# Side-chain swaps in a minibinder against methylmalonyl-CoA mutase

The starting design was an 86-residue minibinder modelled edge to edge against a strand of its target, a methylmalonyl-CoA mutase protein from Nitrososphaerota. All structures and binding outcomes described here came from prediction rather than measurement.

Target sequence: MKQKAQTRNIKILVAKLGLDGHDRGALVLCRAFRDAGMEVIYSGLFATPERVAQIAEDEDVDAIAMSLLNGAHGTLFPRVVKALKKKKINDVLVVGGGVIPEIDHKDLIKAGVDHVFGPGTPLPTIIDHINTGVAKLRKI

Starting design: SDDVYVYKNEDYIKVVLTFDDGSKITFFLSLKNLKETSDDDIIDFVKEYIKENNLFDPDERFTFNIYVYDKGGDPREIIKEDYKLN

A model of the two together, with the target as the first chain:
């Protein structure tokens, strides 16, 4: 496994999972993360969890930000974590966001998602959390 | 990198945009709805996608590289020169 440098340039995969055909919000996130100094990879529409994990491996990403608007997060987000574990990938920060009811956040954390952002979370807060979380993973 | 192609029976491209400041954005796009898949058709498809999604400052310049993942082989690379939305 390639050692991840402790740098300001975080490589982040923005993932659109499931049958959500709306990618403009994800592309706005991509622009925001690029403006914050990250290298951005966008999965494209309709990525499966297994494809997301494969892209994360192939591109050697530091973080995955999963975006979903259609309510399938309870199944699809844990499948991303499972796919990463099957590949023995332990050094990637996994965060989720979108319209995710607060009651579901605890189950996602229990399944191995590192953090879930509620709707309306300011982009600087999201970016700070990603920077901090990636830095913690690099110290291991 | 071969593993992404092996798990999908659907042709995809990887598009890497490199901006003048060295920053990058990478997209993965499906080819399933594209009628013709010559290199020129794929280049035109990518150009239209970039135009339609207009998420960059109109004055930004970039190059883009296209990697085509189709059945049965290693991906082929299409290199494209400077491009500007305006």
């Amino acid at each position: 496994m390639k050692q991840k440098a402790q740098t300001r340039n975080i490589k982040i995969l923005v993932a659109k999972l499931g049958l959500d055909g709306h990618d403009r919000g994800a592309l706005v996130l991509c622009r925001a993360f690029r403006d914050a100094g990250m290298e951005v990879i966008y999965s494209g529409l309709f990525a499966t969890p297994e494809r997301v994990a494969q892209i994360a491996e192939d591109e050697d990403v530091d973080a995955i930000a999963m975006s979903l608007l259609n309510g399938a997060h309870g199944t699809l987000f844990p499948r991303v974590v499972k796919a990463l574990k099957k590949k023995k990938i332990n050094d990637v920060l996994v965060v989720g966001g979108g319209v995710i009811p607060e009651i579901d956040h605890k189950d996602l954390i229990k399944a191995g998602v590192d953090h879930v952002f509620g709707p309306g979370t300011p982009l600087p807060t999201i970016i700070d959390h990603i920077n901090t979380g990636v830095a913690k993973l690099r110290k291991i | 990198s071969d593993d992404v192609y092996v798990y999908k029976n659907e042709d995809y491209i990887k598009v890497v945009l490199t901006f003048d400041d060295g920053s990058k954005i990478t997209f993965f796009l499906s080819l399933k709805n594209l009628k013709e898949t010559s290199d020129d058709d794929i280049i035109d498809f990518v150009k239209e996608y970039i135009k339609e999604n207009n998420l960059f400052d109109p004055d930004e310049r970039f190059t883009f590289n296209i990697y085509v993942y189709d059945k049965g082989g290693d991906p082929r690379e299409i290199i494209k020169e400077d491009y500007k939305l305006n």

On the binder's second strand, Thr26 and Phe28 formed backbone hydrogen bonds with target Val40 and Tyr42. Binder Phe19, Ser23, Ile25 and Glu60 gathered around target Arg34, while binder Tyr12 lay against target Arg51 and binder Lys14 paired with target Glu59. Each variant was compared with the parent sequence, meaning the best design up to that point.

## 1. F27L

F27L raised the predicted affinity for the target. On the binder's second strand, leucine rested against target Tyr42 just as phenylalanine had. The smaller side chain may have fitted more comfortably beside the paired strands, although the contacts showed no difference. The swap was carried forward.

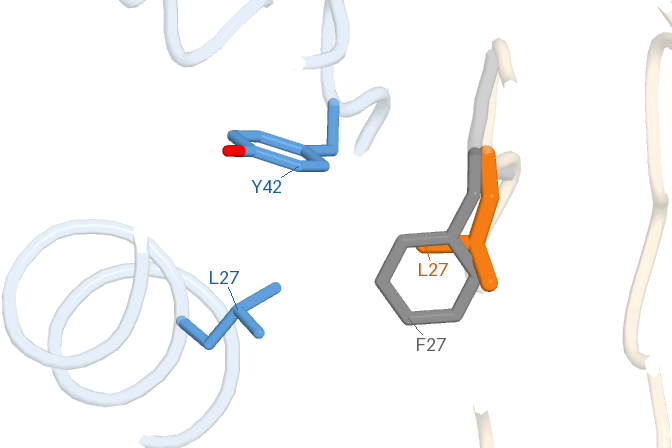
The F27L swap beside target Leu27 and Tyr42, with the old side chain gray, the new one orange and target residues blue. In every panel, a dashed line is a polar contact in that particular model; the description keeps to bonds found in a majority of the models.

## 2. Y12F, S23Y and F28L

With Y12F, S23Y and F28L, predicted recognition of the target was much poorer. Binder Phe12 only grazed target Arg51, and Tyr23 exchanged serine's hydrogen bond to target Arg34 for packing against it and target Asn9 and Gly37. Binder Leu28 preserved the strand pairing but no longer reached target Glu59. Any of these changes could have contributed, and none was kept.

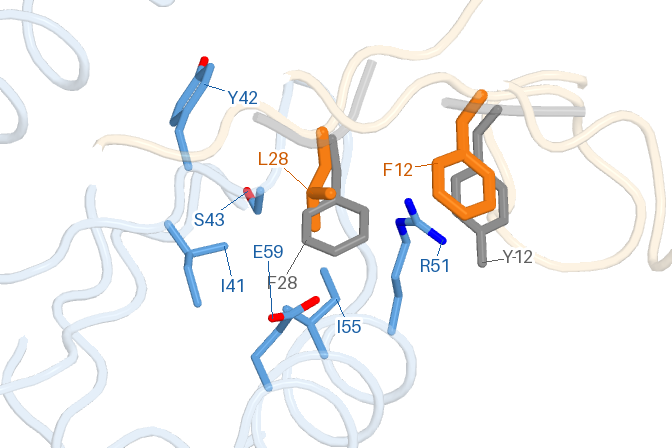
F28L and Y12F with target Ile41, Tyr42, Ser43, Arg51, Ile55 and Glu59.

## 3. Y7F, I50M and F64L

The variant combining Y7F, I50M and F64L was classed as affinity-enhancing in the prediction. Binder loop residue 7 lost its contact with target Arg51, and positions 50 and 64, in the helix and third strand, made no lasting target contact before or after. Binder Asn54 gained a hydrogen bond to target Arg31, suggesting an indirect effect that could not be assigned to one swap. All three entered the parent sequence.

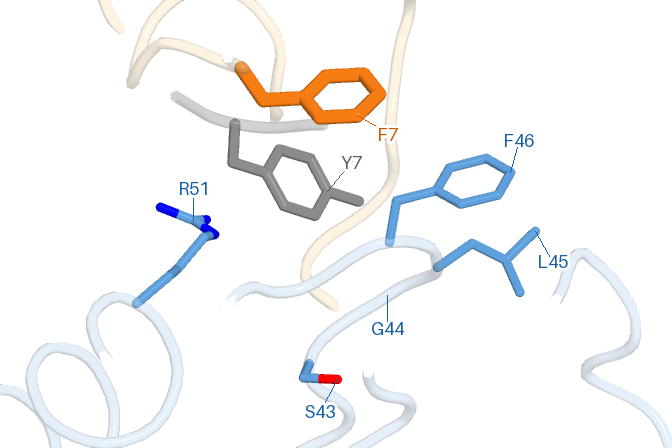
Y7F near target Ser43, Gly44, Leu45, Phe46 and Arg51.

## 4. F7L, Y12R and F19R

The model indicated that F7L, Y12R and F19R together weakened the interface. Binder Leu7 stayed clear of the target, but the new first-strand arginines, Arg12 and Arg19, sat near target Arg51 and Arg34, respectively. Charge repulsion was a plausible cause, and binder Asn54 also lost its hydrogen bond to target Arg31. The variant was discarded.

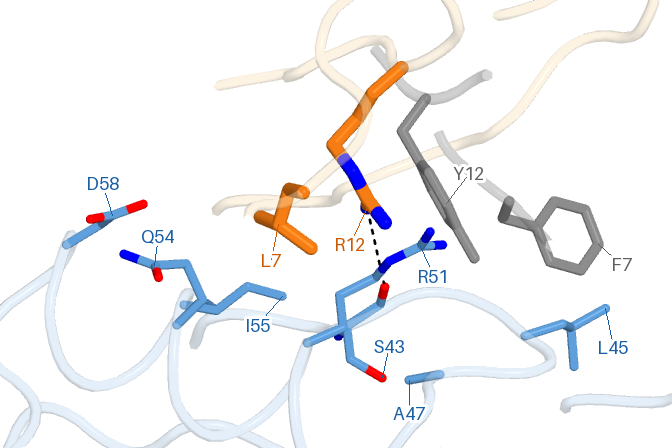
Y12R and F7L near target residues including Leu45, Arg51 and Ile55.

## 5. S23T, I25M and Y49F

There was reason to expect stronger binding from S23T, I25M and Y49F. At target Arg34, binder Thr23 remained marginal and Met25 packed as isoleucine had. In the binder's helix, removing the hydroxyl at position 49 replaced a hydrogen bond to target Asp23 with packing on target Leu27. Binder Leu29 also gained contact with target Tyr42, while binder Asp57 lost its salt bridge to target Arg31. Added hydrophobic contact may have outweighed the polar losses. The three swaps were adopted together.

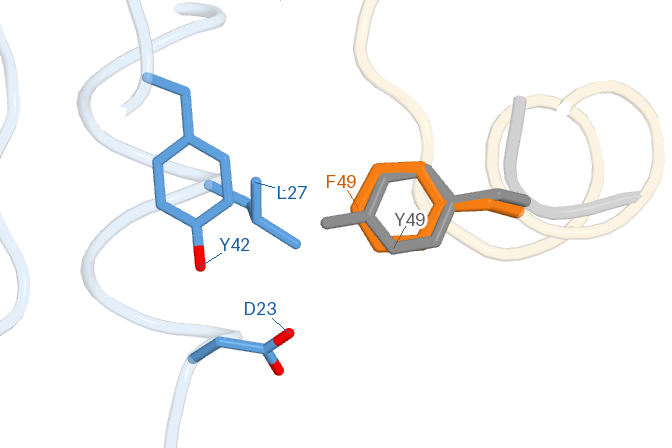
Y49F with target Asp23, Leu27 and Tyr42.

## 6. Y5R, F56Y and G73I

The form carrying Y5R, F56Y and G73I was predicted to perform worse than the parent sequence. Binder positions 5 and 73 made no persistent target contact, and loop residue 56 still only brushed target Arg31 and Arg34. Although the Asp57 salt bridge returned, binder Asn9 and Tyr12 lost hydrogen bonds to target Arg51 and the target Leu45 backbone, respectively. The cause remained unclear, and the swaps were dropped.

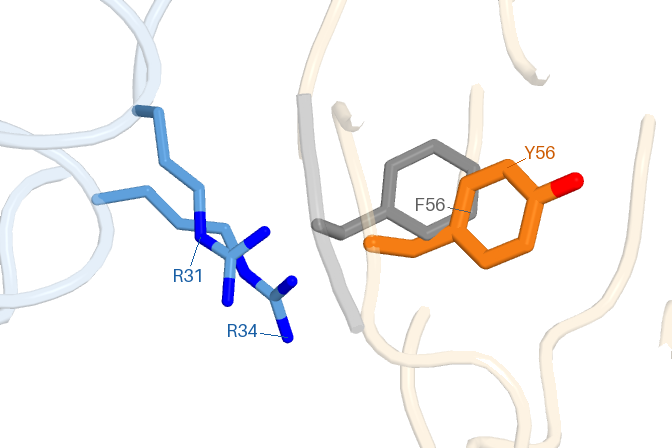
F56Y beside target Arg31 and Arg34.

## 7. E52D

E52D neither raised nor lowered the predicted affinity appreciably. Glu52, in the binder's helix, had only skimmed target Arg24, so the shorter aspartate probably gave up little by withdrawing. The parent sequence stood.

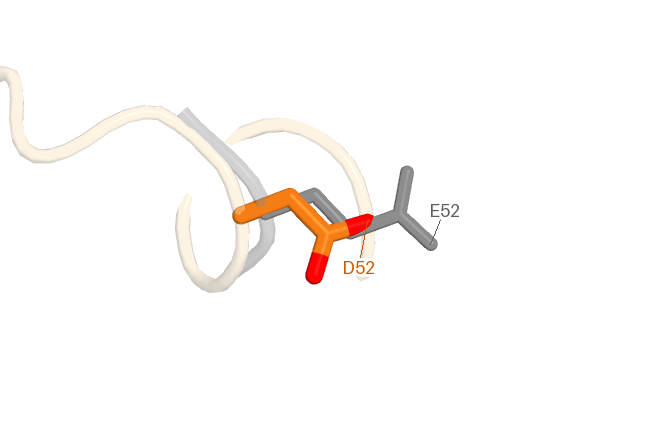
E52D, with no target residue close enough to be drawn.

## 8. I13V, L34V and F56Y

In the I13V, L34V and F56Y variant, modelled recognition was poorer. Neither binder valine engaged the target, nor had the residues they replaced. Binder Tyr56 gained a backbone hydrogen bond to target Arg31, but binder Asn9 and Tyr12 lost their hold around target Arg51. No single swap could be blamed, and none was retained.

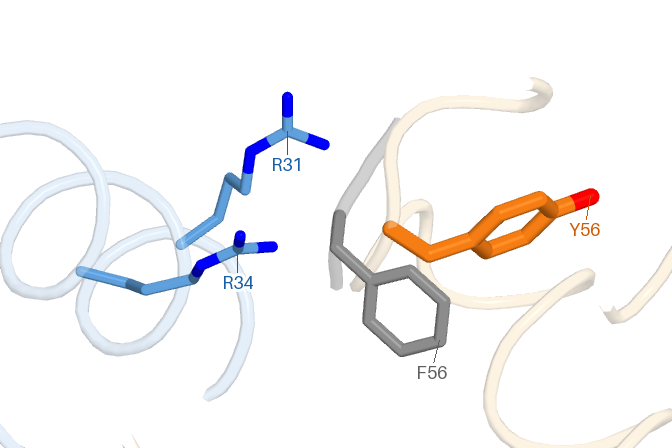
F56Y with target Arg31 and Arg34.

## 9. Y83Q

Y83Q was predicted to be affinity-preserving. Neither side chain on the binder's fourth strand made steady target contact. The Asn9 and Tyr12 contacts disappeared here too, suggesting that their loss alone did not explain poorer outcomes. The swap was not adopted.

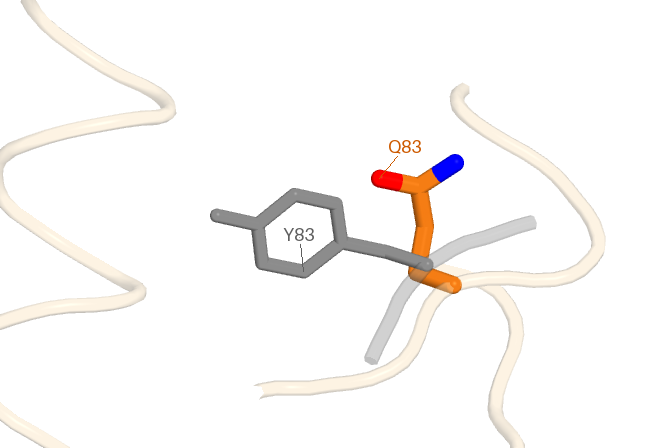
Y83Q, with no target residue near enough to appear.

## 10. F19L, L55M and E60K

According to the model, F19L, L55M and E60K greatly weakened the interface. The binder shifted, with Leu19 still against target Arg34 and Met55 extending from target Leu27 to Arg31 and Arg34. Lysine at binder loop position 60 abolished the salt bridge to target Arg34, and binder Leu29 left target Tyr42. Charge reversal was a likely contributor, though it was never tested alone. The parent sequence was kept.

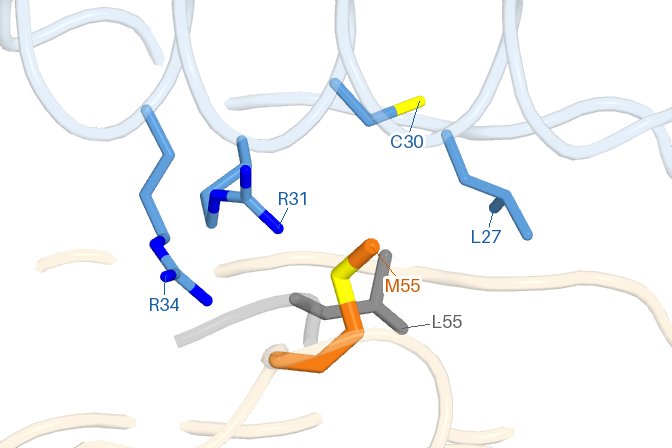
L55M among target Leu27, Cys30, Arg31 and Arg34.

## 11. F56Y

F56Y alone was expected to make binding weaker. The tyrosine just touched target Arg31 and no longer brushed Arg34. Binder Asp57 regained its salt bridge, while binder Tyr12 lost its contacts and Phe28 left target Glu59. The added hydroxyl thus seemed sufficient to do harm, perhaps by altering how the loop sat, and the swap was rejected.

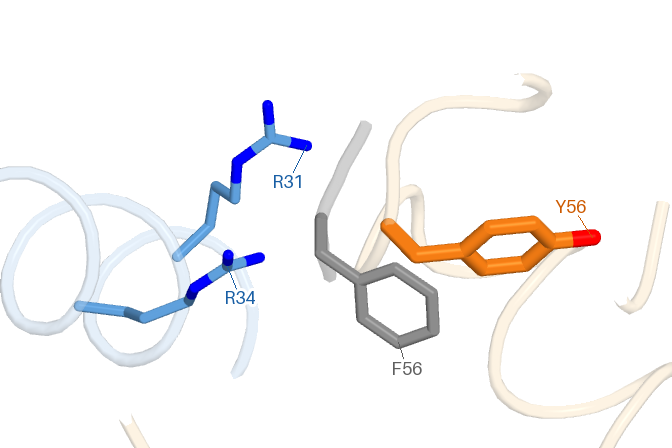
The single F56Y swap near target Arg31 and Arg34.

## 12. K32E, N54D and P75S

The K32E, N54D and P75S form performed on a par with the parent sequence in the prediction. Binder positions 32 and 75 remained off the interface. Binder Asp54 kept the backbone hydrogen bond to target Arg31 and turned the side-chain bond into a salt bridge, suggesting that either an amide or an acid suited this site. The swaps were not carried forward.

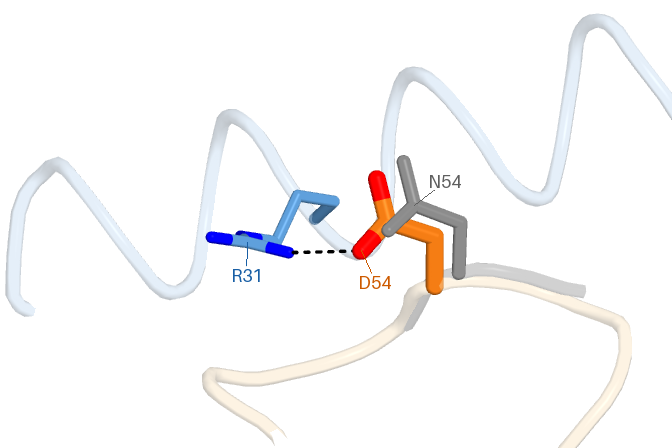
N54D beside target Arg31.

## 13. F19Y

F19Y lowered the computed affinity. Both rings packed against target Arg34, while distant contacts rearranged, with binder Phe7 and Glu10 replacing Asn9 and Tyr12 at target Arg51. These contacts did not clearly explain the decline, but arginine, leucine and tyrosine at binder position 19 had all appeared in poorer variants, hinting at a preference for a plain aromatic ring. Phenylalanine stayed.

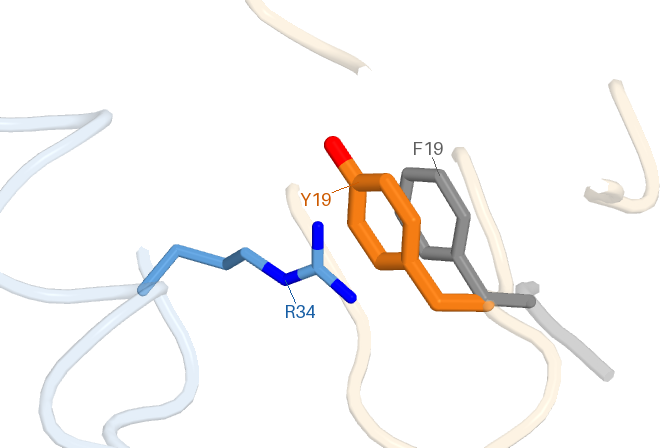
F19Y against target Arg34.

## 14. V4K, Y12M and F56Y

With V4K, Y12M and F56Y, predicted recognition was poorer. Binder Lys4 lost valine's faint contact with target Leu19. Binder Met12 still packed on target Arg51 but could not reproduce tyrosine's hydrogen bond to the target Leu45 backbone. Because F56Y was unfavorable by itself, the other swaps could not be judged separately. All were set aside.

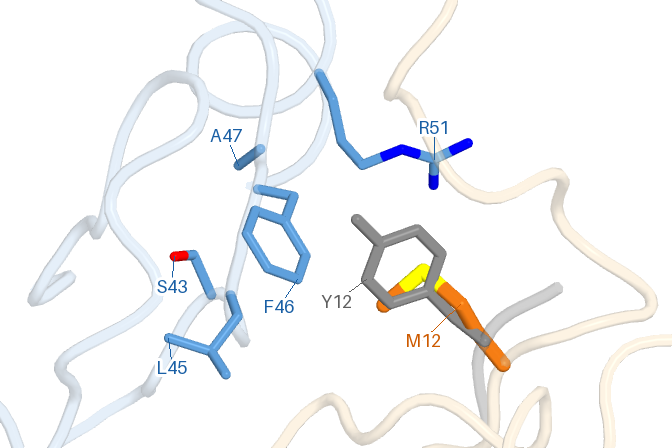
Y12M near target Ser43, Leu45, Phe46, Ala47 and Arg51.

## 15. T37D

The prediction classed T37D as affinity-preserving. This binder loop position had no lasting target contact with either residue, so the added charge presumably had little to act on. The parent sequence was unchanged.

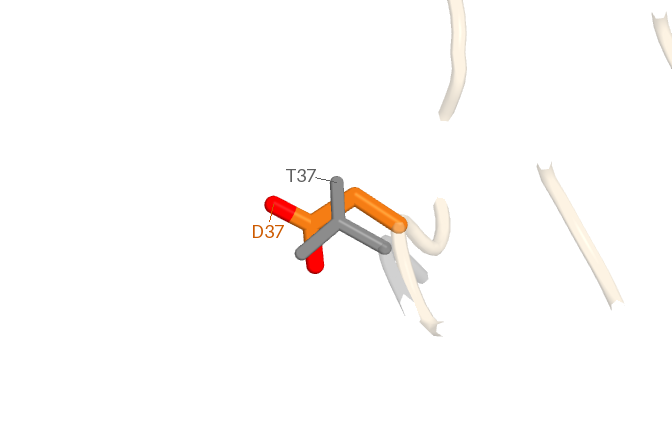
T37D, with no target residue within drawing range.

## 16. F7S

In the model, F7S left binding essentially intact. Serine gave up the packing that binder Phe7 made on target Phe46 in the parent sequence, and the Asn9 and Tyr12 hydrogen bonds also vanished. These contacts therefore appeared dispensable, but the swap offered no gain and was not kept.

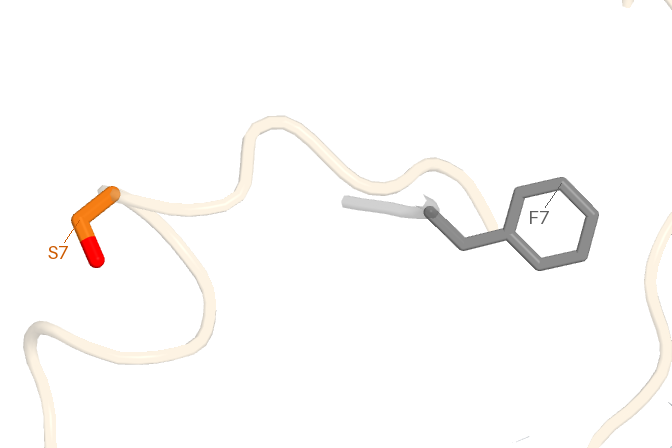
F7S, with the old binder laid onto the new pose and no target residue close enough to be drawn.

## The resulting design and the target's preferences

The best design was variant 5, carrying Y7F, S23T, I25M, F27L, Y49F, I50M and F64L. It was predicted to bind far better than the start, with a confidently modelled interface.

Final design: SDDVYVFKNEDYIKVVLTFDDGTKMTLFLSLKNLKETSDDDIIDFVKEFMKENNLFDPDERFTLNIYVYDKGGDPREIIKEDYKLN

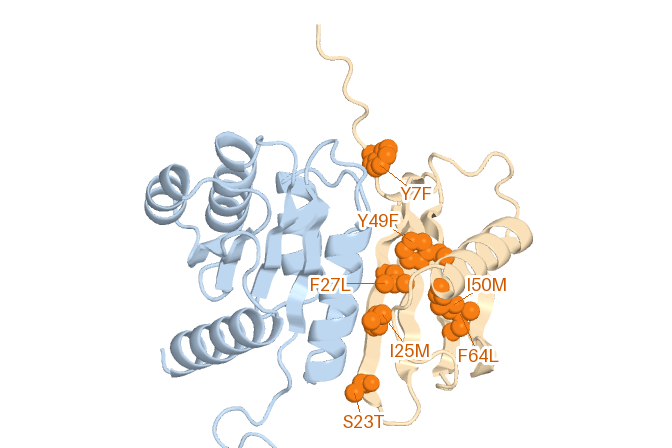
The whole final complex, with the target pale blue, the binder pale orange and side chains differing from the start shown as orange spheres.

The predictions favored a binder whose Thr26 and Phe28 paired backbone to backbone with target Val40, Tyr42 and Gly44, with Phe28 covering target Ile41 and Ile55. Leucine was preferred to phenylalanine at binder position 27, against target Tyr42. Hydrophobic Phe49 and Leu55 suited target Leu27, while target Arg34 was well served by binder Phe19, Met25 and acidic Glu60. An amide or acid at binder position 54 met target Arg31, and binder Lys14 complemented target Glu59. Tyrosine remained the best-supported choice at binder position 12, although its contacts came and went.

The predictions argued against tyrosine at binder positions 19 and 56. On evidence from combined swaps only, they also disfavored positive charge at binder positions 12, 19 and 60, near the target's arginines.